A phenylalanine on a target helix, just past a short loop, marked one end of the binding site on this ArsC/Spx/MgsR family protein from Lactococcus. The site also included a helical face bearing isoleucine, tyrosine and leucine, bordered by charged residues. All structures were computed, and every verdict on binding came from a prediction for the interface, not from measurement.

Target sequence: MTITIYEKPSCNSSKIALRCLDNYNIEYEKLRINSISFKHLVSILKMTECGLDDIVRTQRVPAVLKKKVRKLYSLTLSEALIYLLLNPELLRTPIIFSENKLLVGFNPYEIRKFIPNVYR

Starting minibinder, 91 residues: STLEEEVRKILAELDKGNPSAEEVGDAILKAILAMVIYGDEEAYEGLINKLKEIKRELEADEDKKDELAEAVKAVLREVIAQDKARQAAQQ

Computed backbone of the complex, before any changes:
């Protein structure tokens, strides 16, 4: 199982998630959120329950970003994904995923789906 | 090719006159969309990154919109050239 984590250094939830994966010796690819690809956004979106609402920052959004969030939701889905590539600060972090599993944000119980049963 | 067609439409829109900063930003979005949908995201990664940089510069200083519109057109011409080269390689 190939695990990818999109993160940013200033995000405490990202730091905690990385430490958790490291403590269980989980092999993963770490990428900066600013480097997110369209291919990965499509894969991530397919695994969401609520589409963009699951991956976009909507809580405690700085005033400067509120205008960008409104713009994002006025676009077609394909355009919105490109807009996110252009404005990665709108994405929640961390985003942890494999071929068939997704976790957005840190959750100490949900992250266990990426940990082999032998460690649980 | 569909990529060349879409990119030429964007070039035509930018050539209609004095595009606003918003219109330049919309052109960047449409160009990247065309490259990922009708091209190949990996093959065009360098040109996509150039457009992302132009978008960042536009946000930092909208007074540069005319200069940055010309930069976008230059990237779009590179996309067309790369598309033609890739089509020729399939022959």

Every swap was made in the binder, on the best design so far, called the template. The starting design was the first template.

The first mutant changed glutamate 41 to aspartate. This loop residue lay against target Ser37 and Phe38 and hydrogen-bonded to the backbone of Phe38 and Lys39. Computed binding fell sharply, and no reliable complex emerged. Aspartate keeps the charge but is one carbon shorter, so it probably could not reach that backbone.

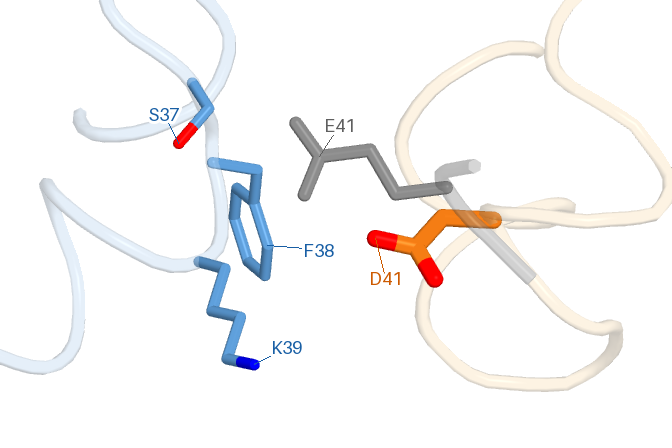
Glutamate 41 to aspartate beside target Ser37, Phe38 and Lys39, with the old side chain gray, the new one orange and target residues blue. In every panel, a dashed line is a polar contact in that particular model; the text counts only contacts that most of the models share.

Valine 36 to alanine trimmed a helix 2 residue that rested on target Phe38. The mutant was a much poorer predicted binder. Its placement was uncertain, but the missing methyl groups likely left the aromatic ring less well covered.

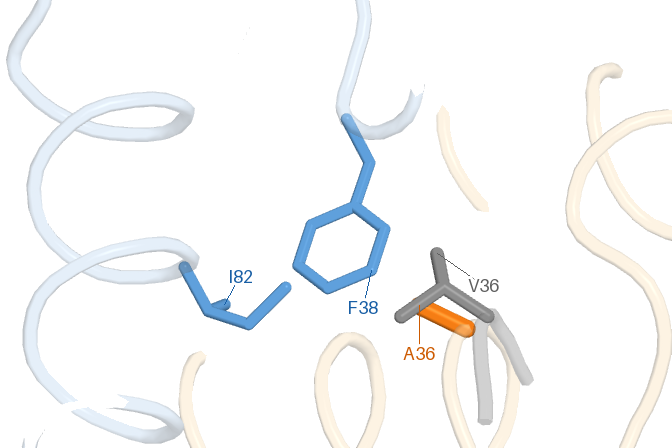
Valine 36 to alanine near target Phe38 and Ile82.

Lysine 52 to glutamate reversed a charge on helix 3, where the lysine only grazed target Asn34, Leu85 and Leu86. The swap was computed to be highly unfavorable, with no dependable binding arrangement. Such light contacts did not explain so large a loss.

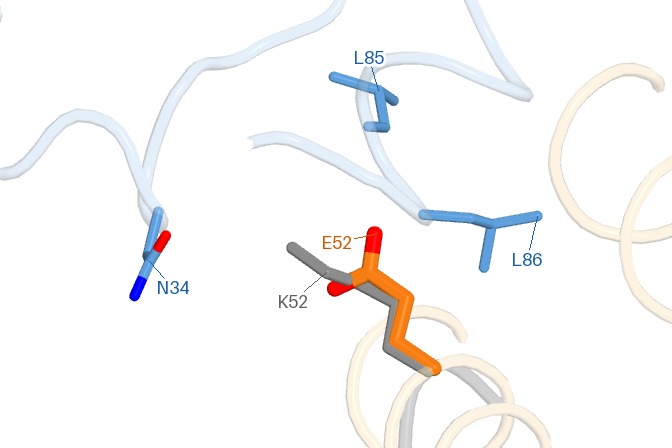
Lysine 52 to glutamate, overlaid on the template's pose, with target Asn34, Leu85 and Leu86.

Leucine 29 to lysine was paired with leucine 33 to methionine on helix 2. Leu29 had contacted target Glu79, Ile82 and Tyr83, and Leu33 had met Ser78 and Ile82. The pair badly underperformed in silico and could not be placed with confidence. Burying a lysine charge may have been costly, though neither swap was tested alone.

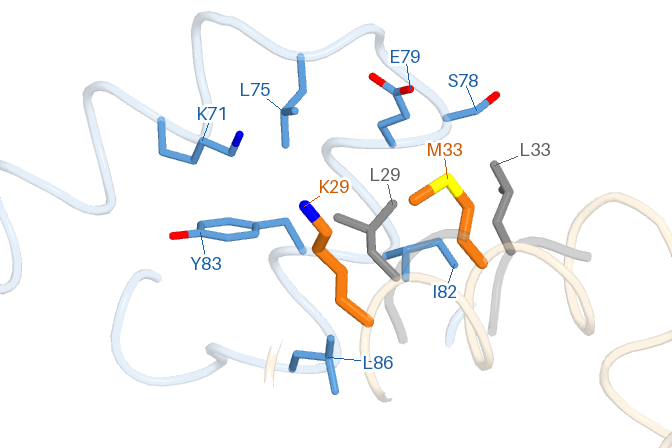
Leucine 29 to lysine and leucine 33 to methionine, with target residues including Ser78, Glu79, Ile82 and Tyr83.

Leucine 33 to isoleucine altered only the branching of the side chain facing target Ser78 and Ile82. It was expected to reduce affinity greatly, and the complex was poorly defined. Branching next to the backbone may have suited the helix less well or shifted bulk away from the target.

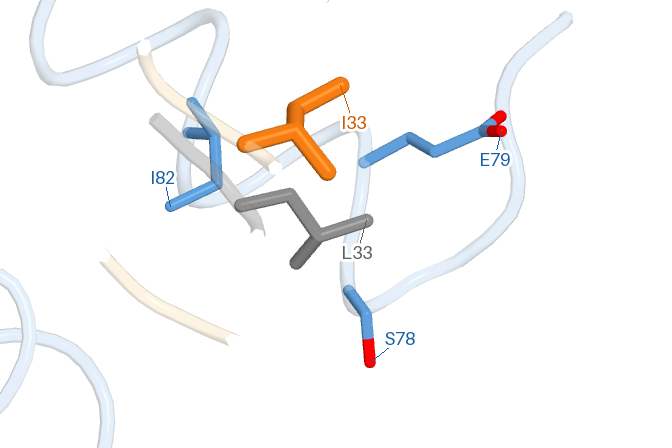
Leucine 33 to isoleucine near target Ser78, Glu79 and Ile82.

Leucine 29 to alanine shortened the side chain lying across target Glu79, Ile82 and Tyr83. Computed binding went down steeply. Ala29 merely brushed Ile82 and Leu86, suggesting that this hydrophobic patch needed a larger partner.

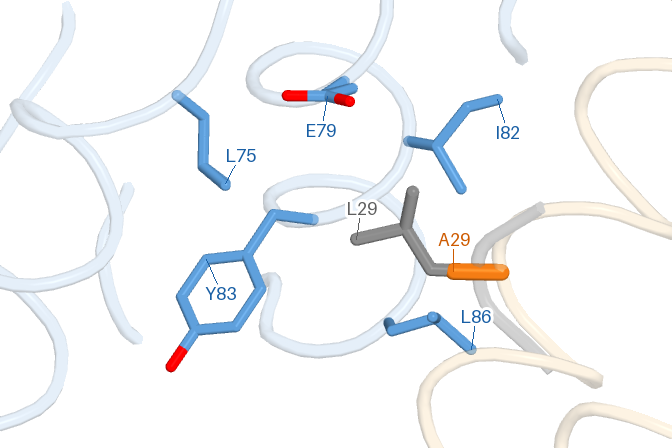
Leucine 29 to alanine opposite target Leu75, Glu79, Ile82, Tyr83 and Leu86.

Glutamate 41 to histidine put a ring in place of the carboxylate bonded to the backbone of target Phe38 and Lys39. The result was a far poorer predicted binder with no settled position. A largely neutral imidazole probably could not reproduce those hydrogen bonds.

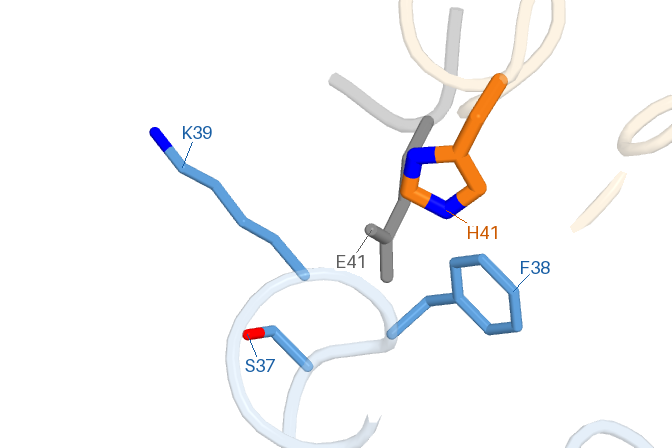
Glutamate 41 to histidine beside target Ser37, Phe38 and Lys39.

Aspartate 26 to glutamate and isoleucine 28 to leucine were made together on helix 2. Asp26 had lightly touched target Lys71, while Ile28 sat against Leu86. The combination was computed to be strongly unfavorable. Without a trustworthy complex, the loss could not be traced to either conservative swap.

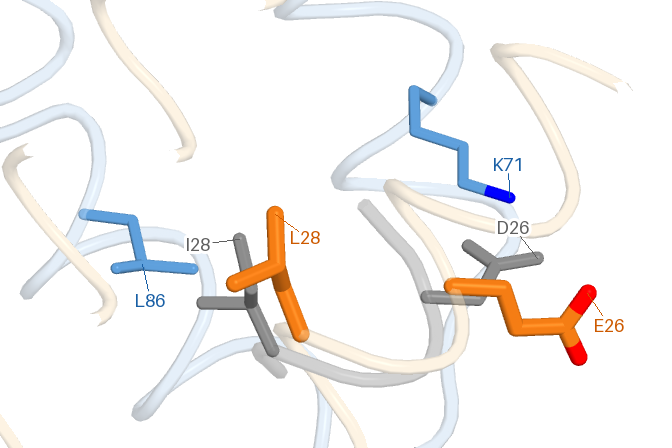
Aspartate 26 to glutamate and isoleucine 28 to leucine, with target Lys71 and Leu86.

Leucine 33 to tyrosine enlarged the residue facing target Ser78 and Ile82. This mutant outperformed the template in silico and replaced it. Tyr33 kept both contacts and took over the contact with Glu79 from binder Leu29, while binder Val36 now reached Ile82. A flat ring with a polar tip plausibly suited this boundary between hydrophobic and polar surface.

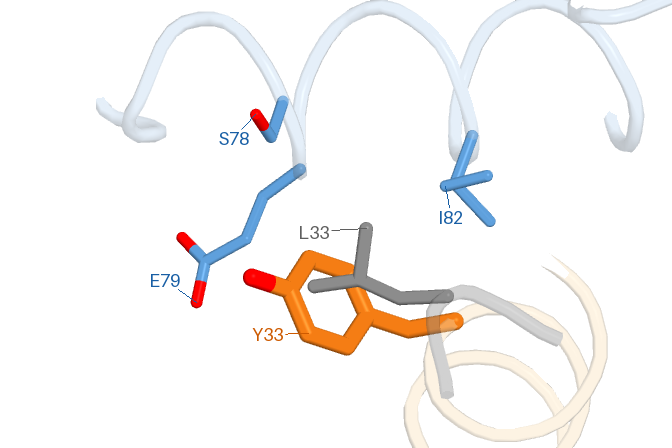
Leucine 33 to tyrosine near target Ser78, Glu79 and Ile82.

On the Tyr33 template, valine 36 to isoleucine was combined with glutamate 41 to isoleucine. Val36 had touched target Phe38 and Ile82, and Glu41 had bonded to the target backbone. Computed binding dropped heavily, leaving no credible arrangement. Isoleucine's side chain cannot hydrogen-bond, which may have been enough, although the two effects were not separated.

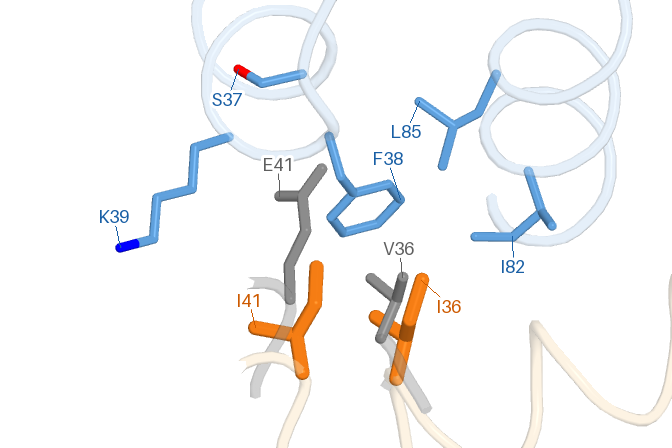
Valine 36 to isoleucine and glutamate 41 to isoleucine, with target Ser37, Phe38, Lys39, Ile82 and Leu85.

Valine 36 to alanine was repeated, now that the valine spanned target Phe38 and Ile82. The swap was expected to reduce affinity severely. Ala36 retained only Phe38, and the contact with target Glu79 passed from binder Tyr33 back to Leu29. Alanine seemed too small to link the two hydrophobic patches.

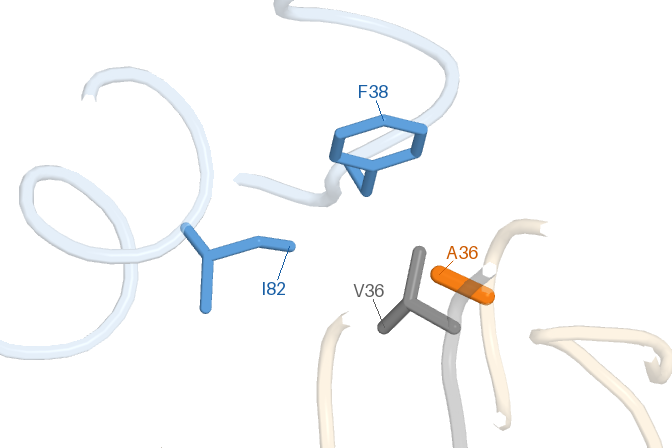
Valine 36 to alanine between target Phe38 and Ile82.

Isoleucine 28 to leucine was next paired with lysine 55 to tyrosine on helix 3. Both original residues had leaned on target Leu86. The mutant was a better predicted binder and became the template, carrying both swaps forward. Leu28 had no lasting target contact, whereas Tyr55 lay against Leu86 and Asn87 and hydrogen-bonded to Asn87. Binder Asp26 also gained a salt bridge with target Lys71. The tyrosine offered a plausible explanation, but its contribution was not isolated.

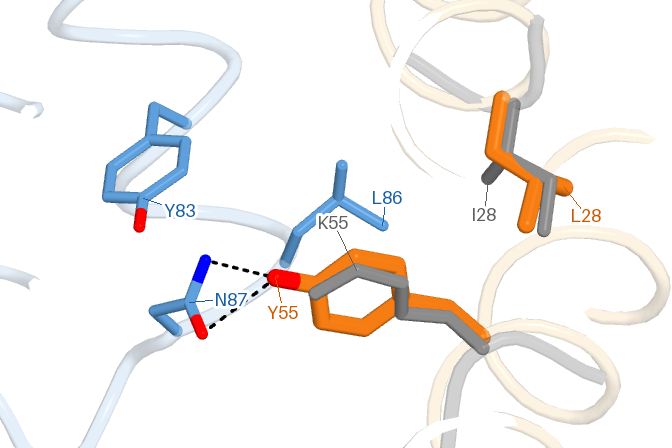
Isoleucine 28 to leucine and lysine 55 to tyrosine, with target Tyr83, Leu86 and Asn87.

Glutamate 41 to proline replaced the loop residue that touched target Ser37 and bonded to the backbone of Phe38 and Lys39. It underperformed in silico by a wide margin. Pro41 made no consistent contact, and binder Ile37 came away from Phe38. Losing the hydrogen bonds apparently loosened this end of the interface.

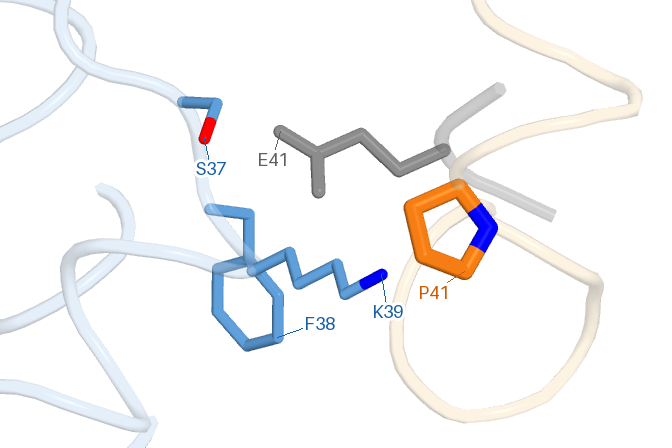
Glutamate 41 to proline beside target Ser37, Phe38 and Lys39.

Isoleucine 37 to glutamate on helix 2 came with leucine 47 to histidine on helix 3. Ile37 had covered part of target Phe38, and Leu47 had no regular target contact. Computed binding went down. Neither new residue engaged the target, and binder Leu29, Tyr33 and Val36 lost target Leu86, Glu79 and Ile82, respectively. A carboxylate was probably a poor neighbor for the phenyl ring, though the histidine may have contributed.

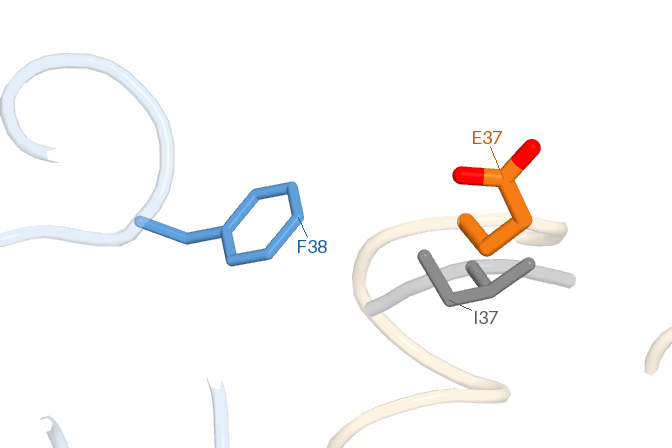
Isoleucine 37 to glutamate near target Phe38.

Another mutant joined isoleucine 37 to glutamate with isoleucine 80 to leucine on helix 4. Of the two original residues, only Ile37 steadily touched the target, at Phe38. This pair was computed to be unfavorable. Glu37 again left the ring, Leu80 stayed off the interface, and binder Asp26 lost its salt bridge, among other shifts along helix 2. The shared swap made Glu37 the likelier cause of both declines, though it was never tested alone.

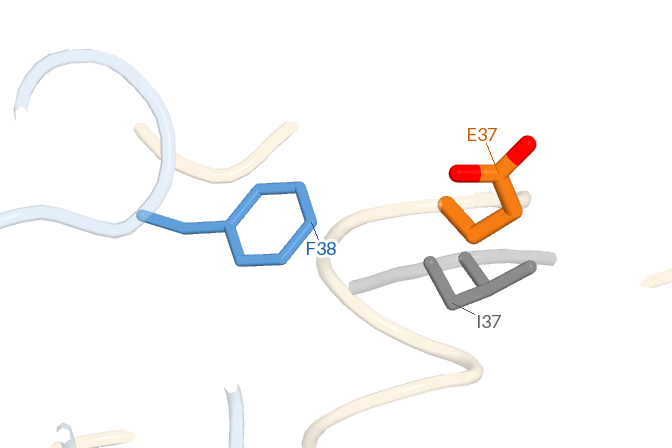
Isoleucine 37 to glutamate, with target Phe38 shown.

Valine 36 to alanine was then combined with tyrosine 38 to leucine. Val36 had bridged target Phe38 and Ile82, while the binder's own Tyr38 made no sustained target contact. The mutant was a poorer predicted binder. Ala36 kept only Phe38, Leu38 remained uninvolved, and binder Leu29 and Ile32 both lost target Leu86. New contacts from binder Glu22, Lys30 and Tyr33 to target Lys71, Glu79 and Phe38, respectively, apparently did not make up for the thinner hydrophobic packing.

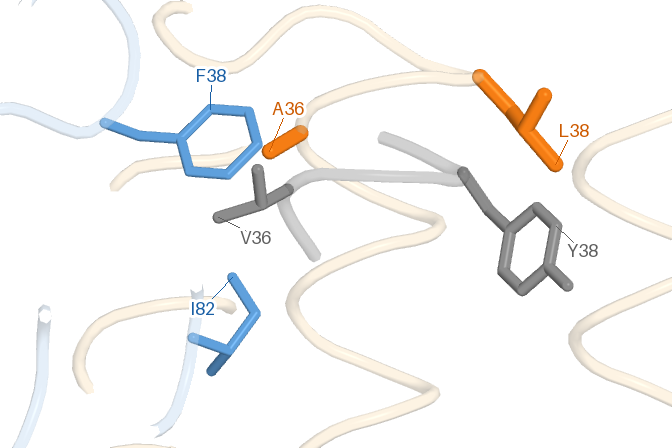
Valine 36 to alanine and tyrosine 38 to leucine, with target Phe38 and Ile82.

Valine 36 to alanine was also made alone on this template, at the same junction of target Phe38 and Ile82. It was expected to reduce affinity, though less drastically than on earlier templates. Ala36 lost Ile82, binder Leu29 shifted from target Leu86 toward Glu79, and the Asp26 salt bridge disappeared. The alanine thus sufficed for a decline without the swap at position 38, probably by leaving a gap.

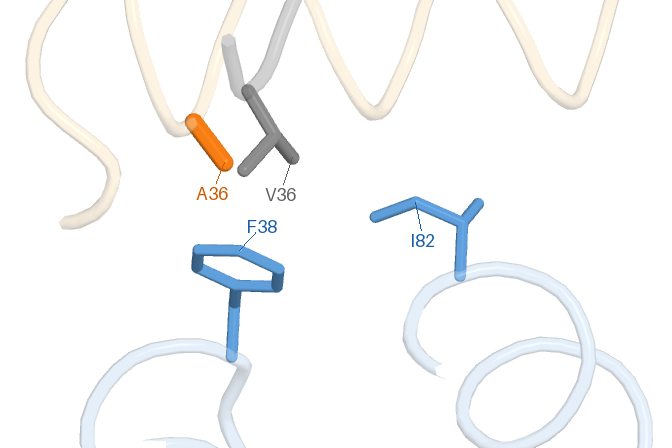
Valine 36 to alanine alone, near target Phe38 and Ile82.

Leucine 29 to valine shortened a side chain that now contacted target Ile82, Tyr83 and Leu86. The mutant underperformed in silico. Val29 reached only Ile82, while binder Tyr33 lost target Glu79 and Val36 lost Ile82. As with alanine, hydrophobic character without leucine's length appeared insufficient.

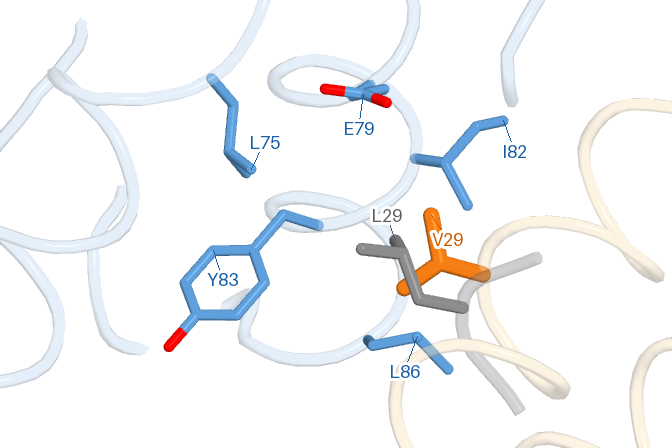
Leucine 29 to valine opposite target Leu75, Glu79, Ile82, Tyr83 and Leu86.

Glutamate 41 to isoleucine was tested singly, replacing the hydrogen-bonding partner of the target's Phe38 and Lys39 backbone. Computed binding plunged. Ile41 still touched Phe38 but formed no hydrogen bonds, and binder Ile37 lost the ring. Nonpolar contact apparently could not stand in for the carboxylate.

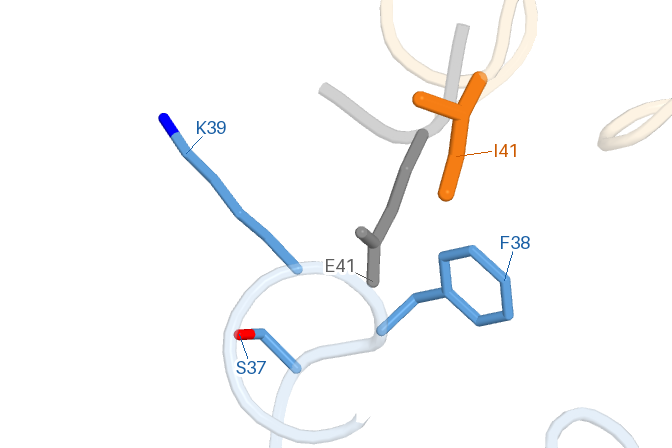
Glutamate 41 to isoleucine beside target Ser37, Phe38 and Lys39.

The best design overall carried isoleucine 28 to leucine, leucine 33 to tyrosine and lysine 55 to tyrosine. It was a better predicted binder than the starting design, and its interface was modelled with confidence.

Final sequence: STLEEEVRKILAELDKGNPSAEEVGDALLKAIYAMVIYGDEEAYEGLINKLKEIYRELEADEDKKDELAEAVKAVLREVIAQDKARQAAQQ

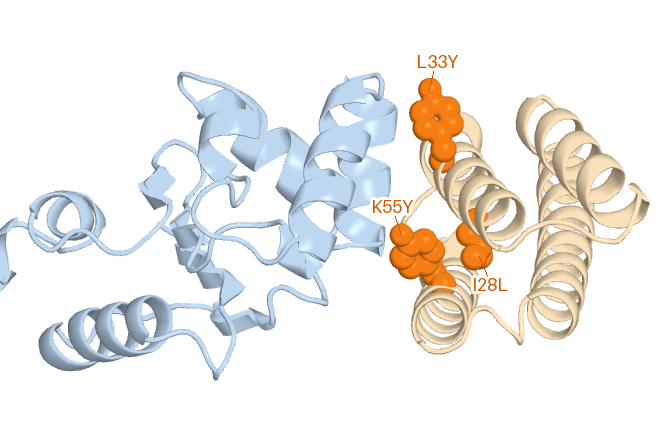
The final complex, with the target pale blue, the binder pale orange and side chains that differ from the start as orange spheres.

The predictions favored a binder that met target Phe38 in two ways: Glu41 hydrogen-bonded to the backbone there and at Lys39, while Val36 and Ile37 covered the ring. Along the target's Ile82, Tyr83 and Leu86 face, they favored a full-length leucine at position 29, accompanied by the unvaried Ile32. Tyrosines suited the polar margins, at position 33 against target Ser78, Glu79 and Ile82 and, on the evidence of a paired swap, at position 55 against Leu86 and Asn87. Binder Asp26 and Glu59 added salt bridges to target Lys71 and Lys68, although Glu59 also lay near the like-charged Glu89. The predictions disfavored every tested replacement of Glu41, smaller side chains at 29 or 36, isoleucine at 33 and glutamate at 52. Charges placed against the hydrophobic patches, at 29 or 37, also appeared unfavorable, though only in double mutants.